The surface we care about is a stretch of beta sheet and its bordering loops, where aromatic and small hydrophobic side chains lie among charged ones. It belongs to a YopX protein domain-containing protein from Aeromonas, and the binder covering it is a nanobody.

Here is the target: MFGVDYRCFVSPNGKIKIRMMWASTVGWVGGYVQYGKNKDKITIVQVNYEEETNDEGRPYAVNSDWVEIIDGKVNGRYHFGYQGANFDNVFYINAKGKKFDFSQALENYEDCF

And here is our starting nanobody: DVQLVESGGGLVQPGGSLRLSCVASGFTFSIRRMGWVRQAPGKGLEWVSEIRRDGTTFYADSVKGRFAISRDNAKNTLYLQMNRLKPEDTAVYYCARGEPKFNVLRMAGQGTQVTVSS

Predicted starting complex, target first:
């Protein structure tokens, strides 16, 4: 079974836009982020996945962390906090430890750019 | 390519009703859990309702008893019957497909506007 899912994110001032792709098959997950149309895709690898279940059939709250791989090395880290379709806690921490927050964007979500 | 096309929105007075439709293509509709999410002005996405493969339904507390989700697998169509509408139901409503591996809801359409105003 193959699954591919796209999400769009934007910085608070609107100037940085990200397209995230998550893919899955039996036994693994993978993905990339991309910072512009026709820009290189940066491989991301899931390193943490936690979900909080509930008893009412509501979507689980999920916290997932993915590291980016650049030139064969682990670099920054993305955090995705979401419930259902709502991504309300998304940020990136670069190799120097600086945090960059992002908001979910719905415009052109297939394209993001 | 997954496509979800929402329709059926409009302007309605408080207490009125609307029926939303979502036509799906690009995947096997009958085996997927499906749902509705909405975005009120200036707010994030709010989960509204879900229907599972076996027909079991779930609702957010704010809509329970007023909204009814259903599906027609022969027509690849998801429905949301909205009754006793309130101004706080004003939002763009999106059809969403559940993704089993990530427990995330995928949206693919532009949504349909529902405005509840006197």
């Amino acid at each position: 079974m193959f699954g591919v899912d796209y999400r769009c994110f934007v910085s608070p001032n609107g100037k940085i836009k990200i397209r995230m792709m998550w893919a899955s098959t039996v036994g693994w997950v993978g993905g990339y982020v991309q910072y512009g149309k026709n820009k290189d895709k940066i491989t991301i690898v899931q390193v943490n996945y936690e979900e909080e279940t509930n008893d009412e059939g509501r979507p689980y709250a999920v916290n997932s962390d993915w590291v980016e791989i650049i030139d064969g090395k682990v670099n920054g880290r993305y955090h995705f906090g979401y419930q259902g379709a709502n991504f309300d806690n998304v940020f990136y921490i670069n190799a120097k430890g600086k945090k960059f927050d992002f908001s979910q964007a719905l415009e052109n979500y297939e394209d993001c750019f | 390519d997954v496509q979800l096309v929402e329709s059926g929105g409009g302007l309605v007075q408080p207490g009125g009703s609307l029926r939303l439709s979502c036509v799906a293509s690009g995947f096997t509709f009958s085996i997927r859990r499906m749902g509705w999410v909405r975005q009120a002005p200036g707010k994030g996405l709010e989960w509204v309702s879900e229907i599972r493969r076996d027909g079991t339904t779930f609702y957010a507390d704010s809509v329970k008893g007023r909204f009814a989700i259903s599906r027609d697998n022969a027509k690849n169509t998801l429905y949301l019957q909205m009754n006793r509408l309130k101004p706080e139901d004003t939002a763009v409503y999106y059809c969403a497909r559940g993704e089993p591996k990530f427990n995330v809801l995928r949206m693919a359409g532009q949504g349909t506007q529902v405005t509840v105003s006197s």

Numbering runs sequentially along each chain, without an antibody scheme. Every structure, and every judgment that binding rises, falls or holds, is computed rather than measured.

At the outset, the binder's CDR3 loop, around positions 99 to 107, lies across the sheet, while its framework residues L45 and W47 meet the target's loops. We compare each step with the incumbent, the best design so far.

## Step 1: positions 101 and 104

Predicted affinity following K101->L/V104->S turns out about the same, so we keep the starting design. Leucine stays against target S24 and trades V29 for G3. Serine gives up hydrophobic contact with target F87 but hydrogen-bonds to R7. Gains and losses may cancel.

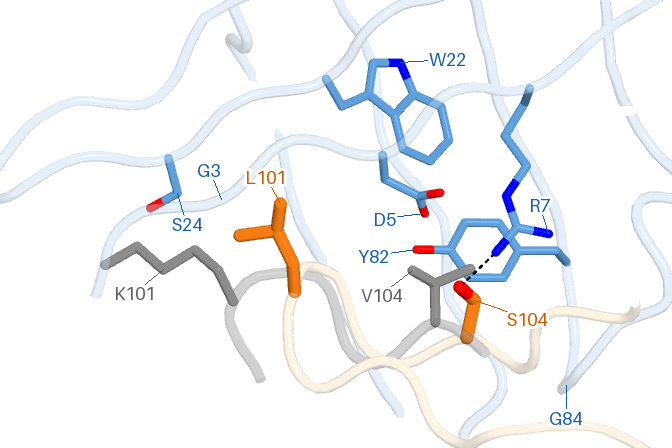
K101->L/V104->S near target R7, S24 and Y82, with old side chains gray, new ones orange and target residues blue. The close-ups each come from a single predicted structure, whose polar contacts are dashed; the text follows the consensus of the predictions, so the two can differ.

## Step 2: position 101

K101->S is predicted to improve binding, and gives us a new incumbent. Lysine rests against target S24 and V29, whereas serine forms a hydrogen bond to S24. A small polar group may suit this spot better than a long charged one.

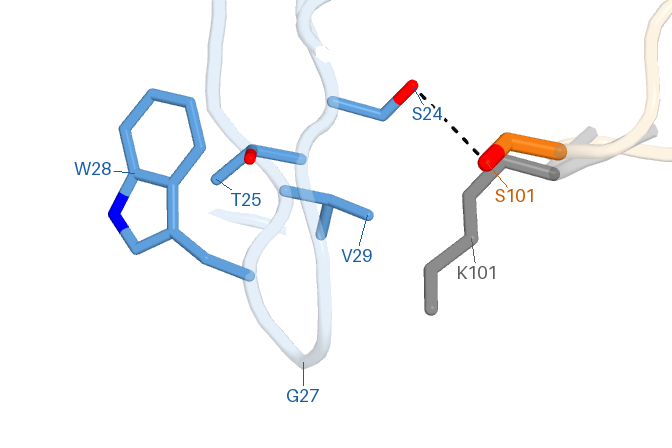
K101->S beside target S24, T25 and V29.

## Step 3: position 103

The computed verdict on N103->H is strongly detrimental. Asparagine hydrogen-bonds to target Y49 and E51 and leans on Y60, but so does histidine. The contacts don't explain the drop, though the ring may be harder to accommodate.

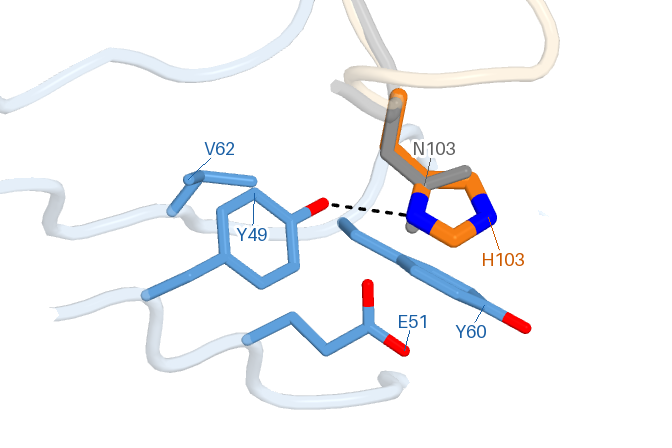
N103->H among target Y49, E51 and Y60.

## Step 4: positions 101 and 103

Modelled binding after S101->T/N103->P deteriorates sharply. Threonine keeps the bond to target S24, but proline, with no polar side chain, loses those to Y49 and E51. The nanobody shifts, and its L45 lets go of target N86. Proline is the likelier culprit, though it isn't tested alone.

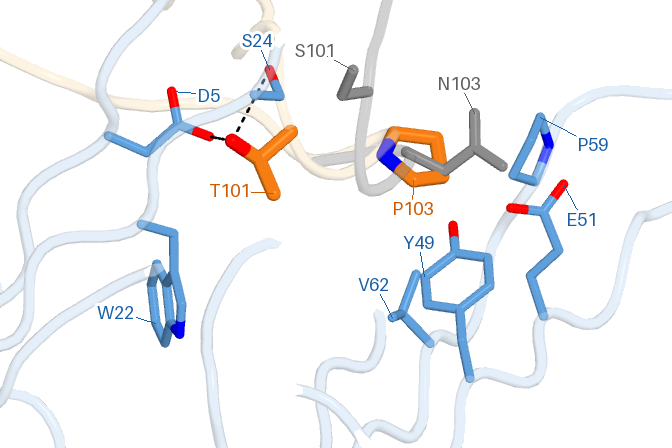
S101->T/N103->P with target S24, Y49, E51 and P59.

## Step 5: positions 50 and 106

Following E50->T/R106->D, predicted affinity is lower. Position 50 loses only glancing contact with target G57 and P59. At 106, arginine's hydrogen bond to the target's V4 backbone and its salt bridge to E110 both go. Aspartate pairs with target R7 but also sits beside D5, where like charges may repel.

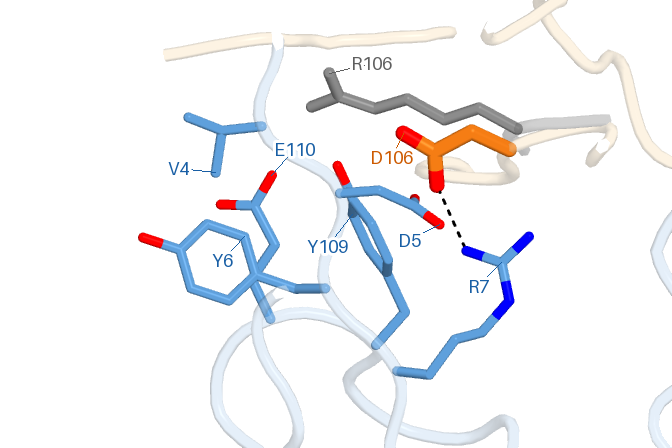
R106->D near target V4, D5, R7 and E110.

## Step 6: positions 52 and 103

R52->Y/N103->G is expected to impair binding severely. The nanobody can't be placed reliably, so we have no new contacts to read. In the incumbent, R52 only grazes target G57 while N103 bonds to target Y49 and E51, which casts suspicion on the glycine.

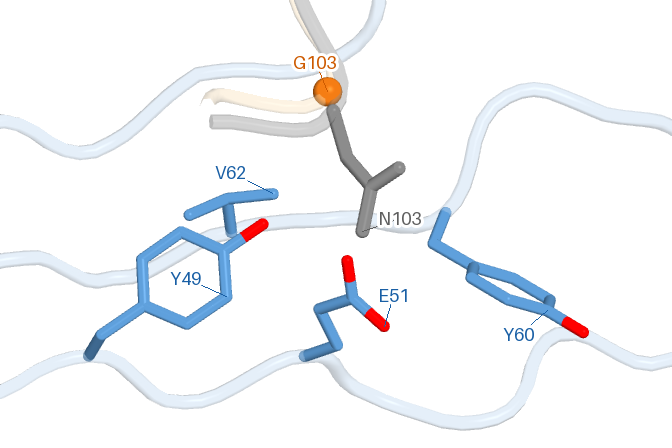
N103->G with target Y49, E51 and Y60.

## Step 7: position 105

For L105->I, the predicted verdict is a large loss. Both isomers touch target G84 and A85 and bond backbone to backbone with G84. Isoleucine adds contact with target P59, but the bond from the binder's backbone to target R7 disappears. Branching next to the main chain may disturb the loop's shape.

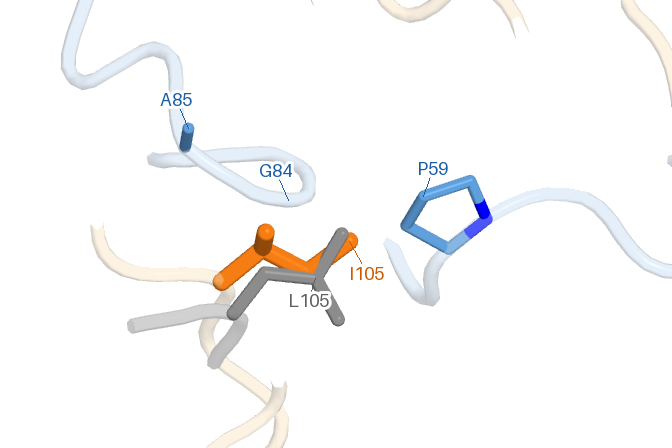
L105->I beside target P59, G84 and A85.

## Step 8: position 103

After N103->G alone, computed binding deteriorates badly, again with no dependable placement. So this substitution suffices for a loss like that in step 6. Glycine removes the amide that bonds to target Y49 and E51, and may also loosen the loop.

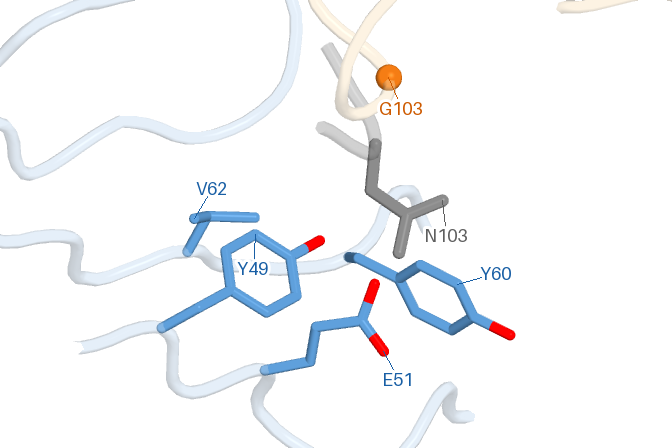
N103->G near target Y49, E51 and V62.

## Step 9: positions 103 and 105

Predicted affinity following N103->W/L105->G turns out far lower, and the bound arrangement is uncertain. A bulky ring replaces the amide facing target Y49 and E51, and the leucine side chain covering G84 and A85 is gone. Either could be responsible.

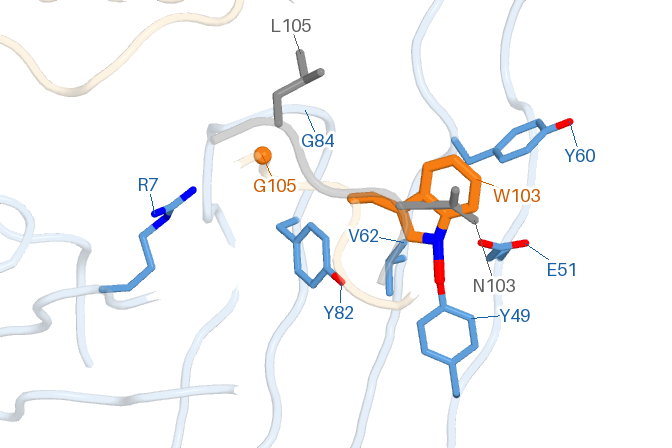
N103->W/L105->G with target R7, Y49, E51 and G84.

## Step 10: positions 32 and 107

R32->L/M107->Y is predicted to weaken binding greatly. In the incumbent, R32 in CDR1 has no consistent partner, and M107 rests on target A85. A rigid ring may not fit there, but without a trustworthy model of this complex the cause stays open.

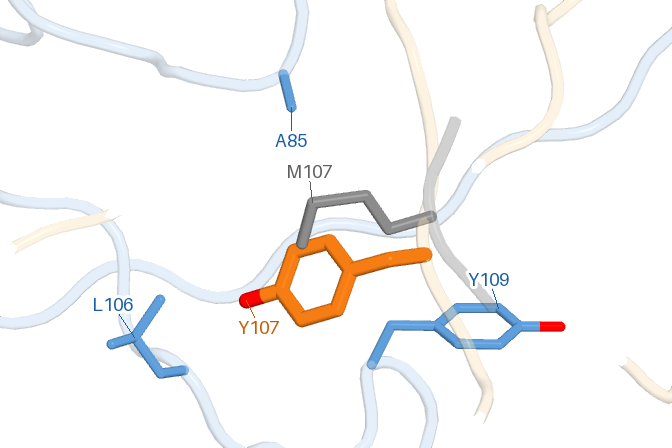
M107->Y near target A85, L106 and Y109.

## Step 11: positions 52 and 102

The computed verdict on R52->E/F102->M is beneficial, and both substitutions carry forward. In CDR2, the charge reversal turns a marginal contact into a salt bridge with target R58. Methionine keeps phenylalanine's contacts with target W22, S24 and V29 while releasing A23 and W66. Elsewhere, binder R32 reaches target M1 and F2, and binder S101 loses its bond to target S24. This step alone can't divide the credit.

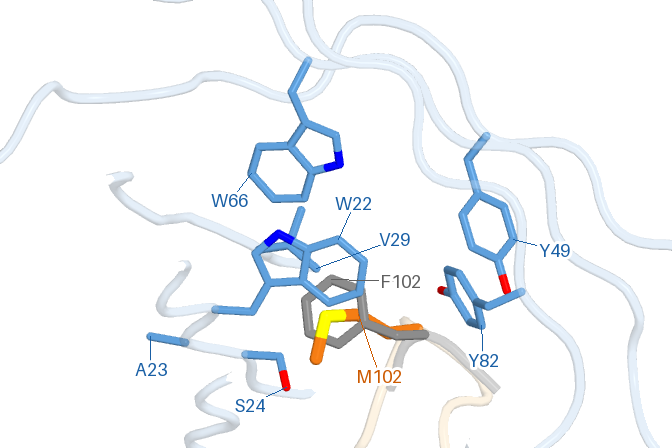
F102->M among target W22, S24, V29 and W66.

## Step 12: position 50

Modelled binding after E50->D remains comparable, so the incumbent keeps glutamate. By now E50 both lies against target R58 and forms a salt bridge with it. The shorter aspartate keeps just the bridge, suggesting that charge matters more here than length.

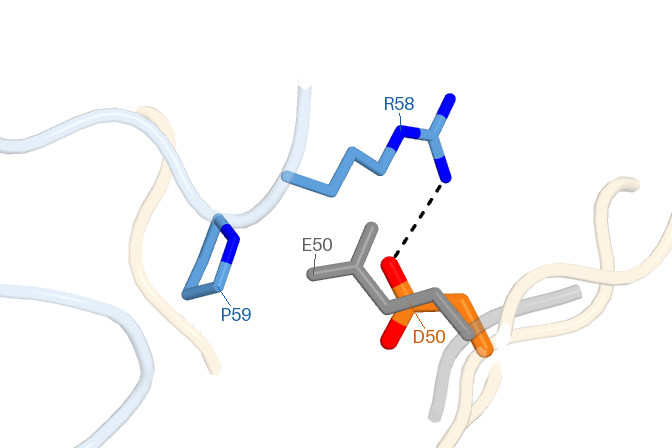
E50->D beside target R58 and P59.

## Step 13: positions 58 and 104

Predicted affinity following F58->W/V104->I turns out higher, and this becomes the incumbent. Tryptophan stays against target R58, and its ring NH, which phenylalanine lacks, bonds to the backbone of target E56. Isoleucine keeps target Y82 and F87 and also reaches R7 and W22, plausibly filling the space better. Either or both may help.

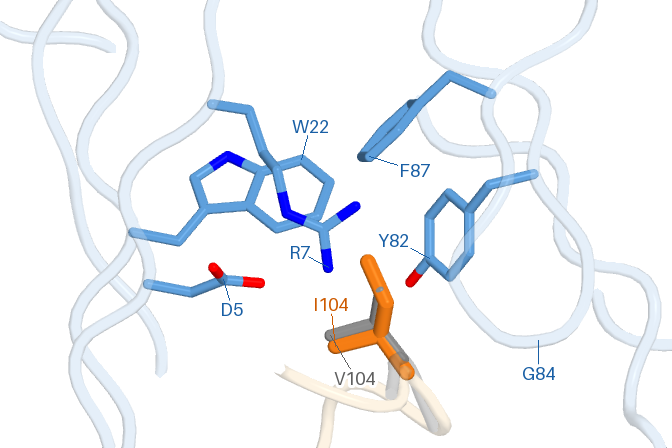
V104->I among target R7, W22, Y82 and F87.

## Step 14: positions 52 and 103

E52->T/N103->L is expected to impair binding heavily. Threonine abandons the salt bridge with target R58. Leucine touches target E51, P59, Y60 and V62, but its side chain can't hydrogen-bond. The added nonpolar contact apparently doesn't make up for polar pairings lost at two sites.

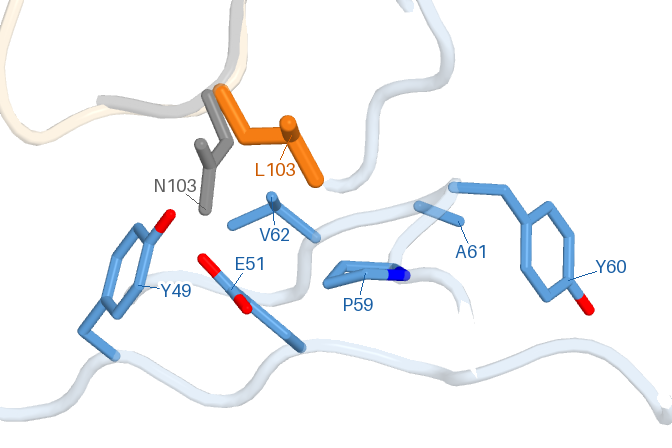
N103->L with target Y49, E51, Y60 and V62.

## Step 15: positions 102 and 104

For M102->F/I104->V, the predicted verdict is detrimental. With both starting residues restored, phenylalanine regains target W66 and valine loses W22. Binder R32 also comes away from target M1 and F2, so some of the cost may arise outside CDR3.

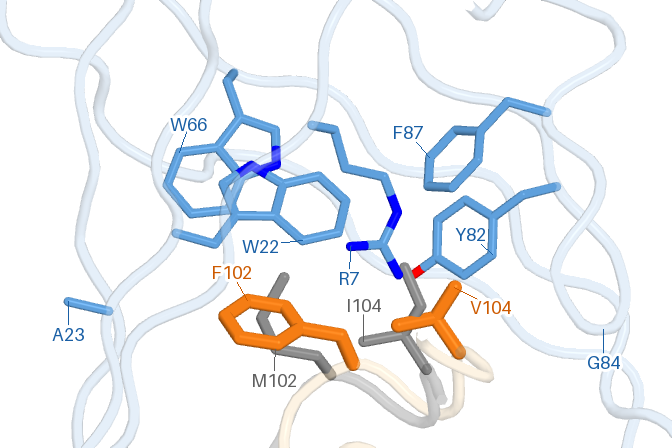
M102->F/I104->V near target W22, W66, Y82 and F87.

## Step 16: positions 99 and 102

Computed binding after E99->Y/M102->Y deteriorates steeply. Locally, you wouldn't expect it: binder Y99 lies along target G3, V4 and D5, and binder Y102 reaches target W66 and bonds to the A23 backbone. But binder R32 loses target M1 and F2, and binder V37 loses target A85. Perhaps the rings fit at the expense of the wider interface.

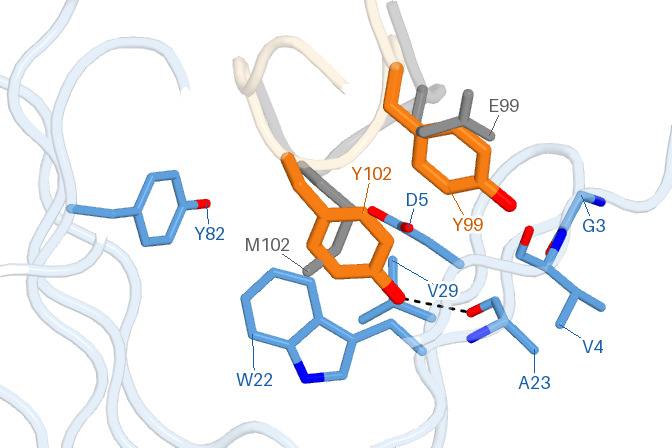
E99->Y/M102->Y with target G3, V4, W22 and A23.

## Step 17: positions 31 and 107

Following I31->W/M107->V, predicted affinity comes out lower. Tryptophan, like isoleucine, only brushes target M1. Methionine now rests against target Y109, which the shorter valine scarcely reaches, and binder E99, P100 and R106 lose contacts near the target's N terminus. Lost reach at 107 is one plausible cause.

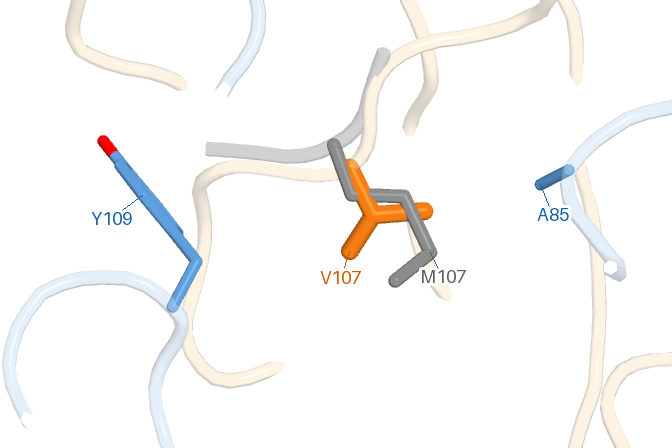
M107->V beside target A85 and Y109.

## Step 18: positions 59 and 106

Y59->H/R106->Y is expected to impair binding. Position 59 gives up only a faint contact with target E56. Tyrosine at 106 stays against target D5 but loses the bond to the V4 backbone. Binder E99 loses its own bond there and sits near target D5, so arginine's charge may be useful among these acids.

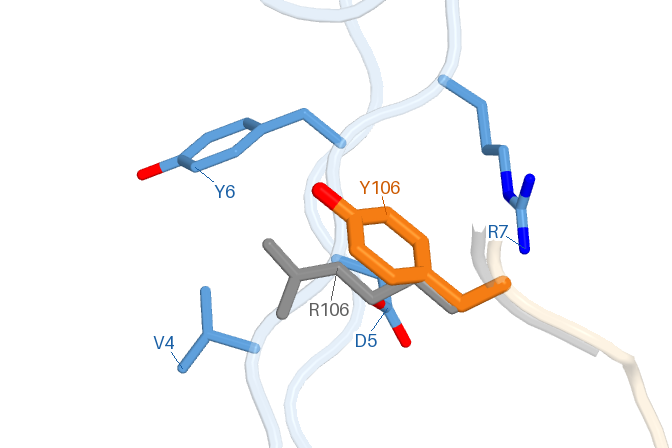
R106->Y near target V4, D5 and R7.

## Step 19: position 102

The computed verdict on M102->F alone is strongly detrimental. The ring adds contact with target A23 and W66, yet binder R32 and L45 lose hydrogen bonds and binder V37 leaves target A85. The penalty is larger than in step 15, where valine occupies 104. Binder F102 and I104 may crowd each other around target W22, where flexible methionine can adapt.

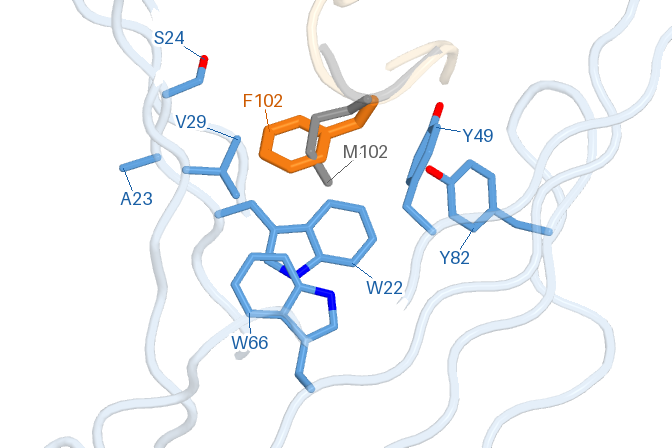
M102->F among target W22, A23, V29 and W66.

## The resulting design

The best design comes from step 13. It carries R52->E/F58->W/K101->S/F102->M/V104->I and is predicted to bind far better than the start, with a confidently modelled interface.

Its sequence is: DVQLVESGGGLVQPGGSLRLSCVASGFTFSIRRMGWVRQAPGKGLEWVSEIERDGTTWYADSVKGRFAISRDNAKNTLYLQMNRLKPEDTAVYYCARGEPSMNILRMAGQGTQVTVSS

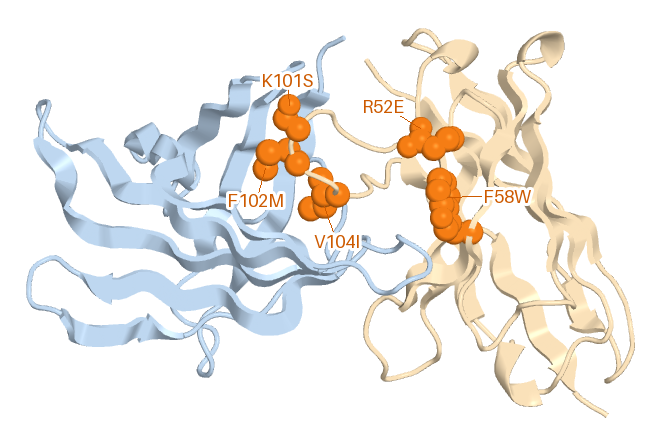
The whole final complex, target pale blue and binder pale orange, with side chains that differ from the start as orange spheres.

So what does this target want? The predictions favor a closely fitted CDR3, above all asparagine at 103, bonding to target Y49 and E51, and leucine at 105, whose backbone engages target R7 and G84. They favor a small polar serine at 101, which ends up bonded to the backbone of target T25 and G27, and flexible, hydrophobic methionine at 102 alongside isoleucine at 104. Binder R106 and M107 look worth keeping, although that evidence comes from paired substitutions.

Around target R58, the favored design offers acids at 50 and 52 and tryptophan at 58. The predictions argue against replacing binder N103, branching close to the backbone at 105, or putting an aromatic ring at 102 when 104 is isoleucine, even though that ring makes extra local contacts.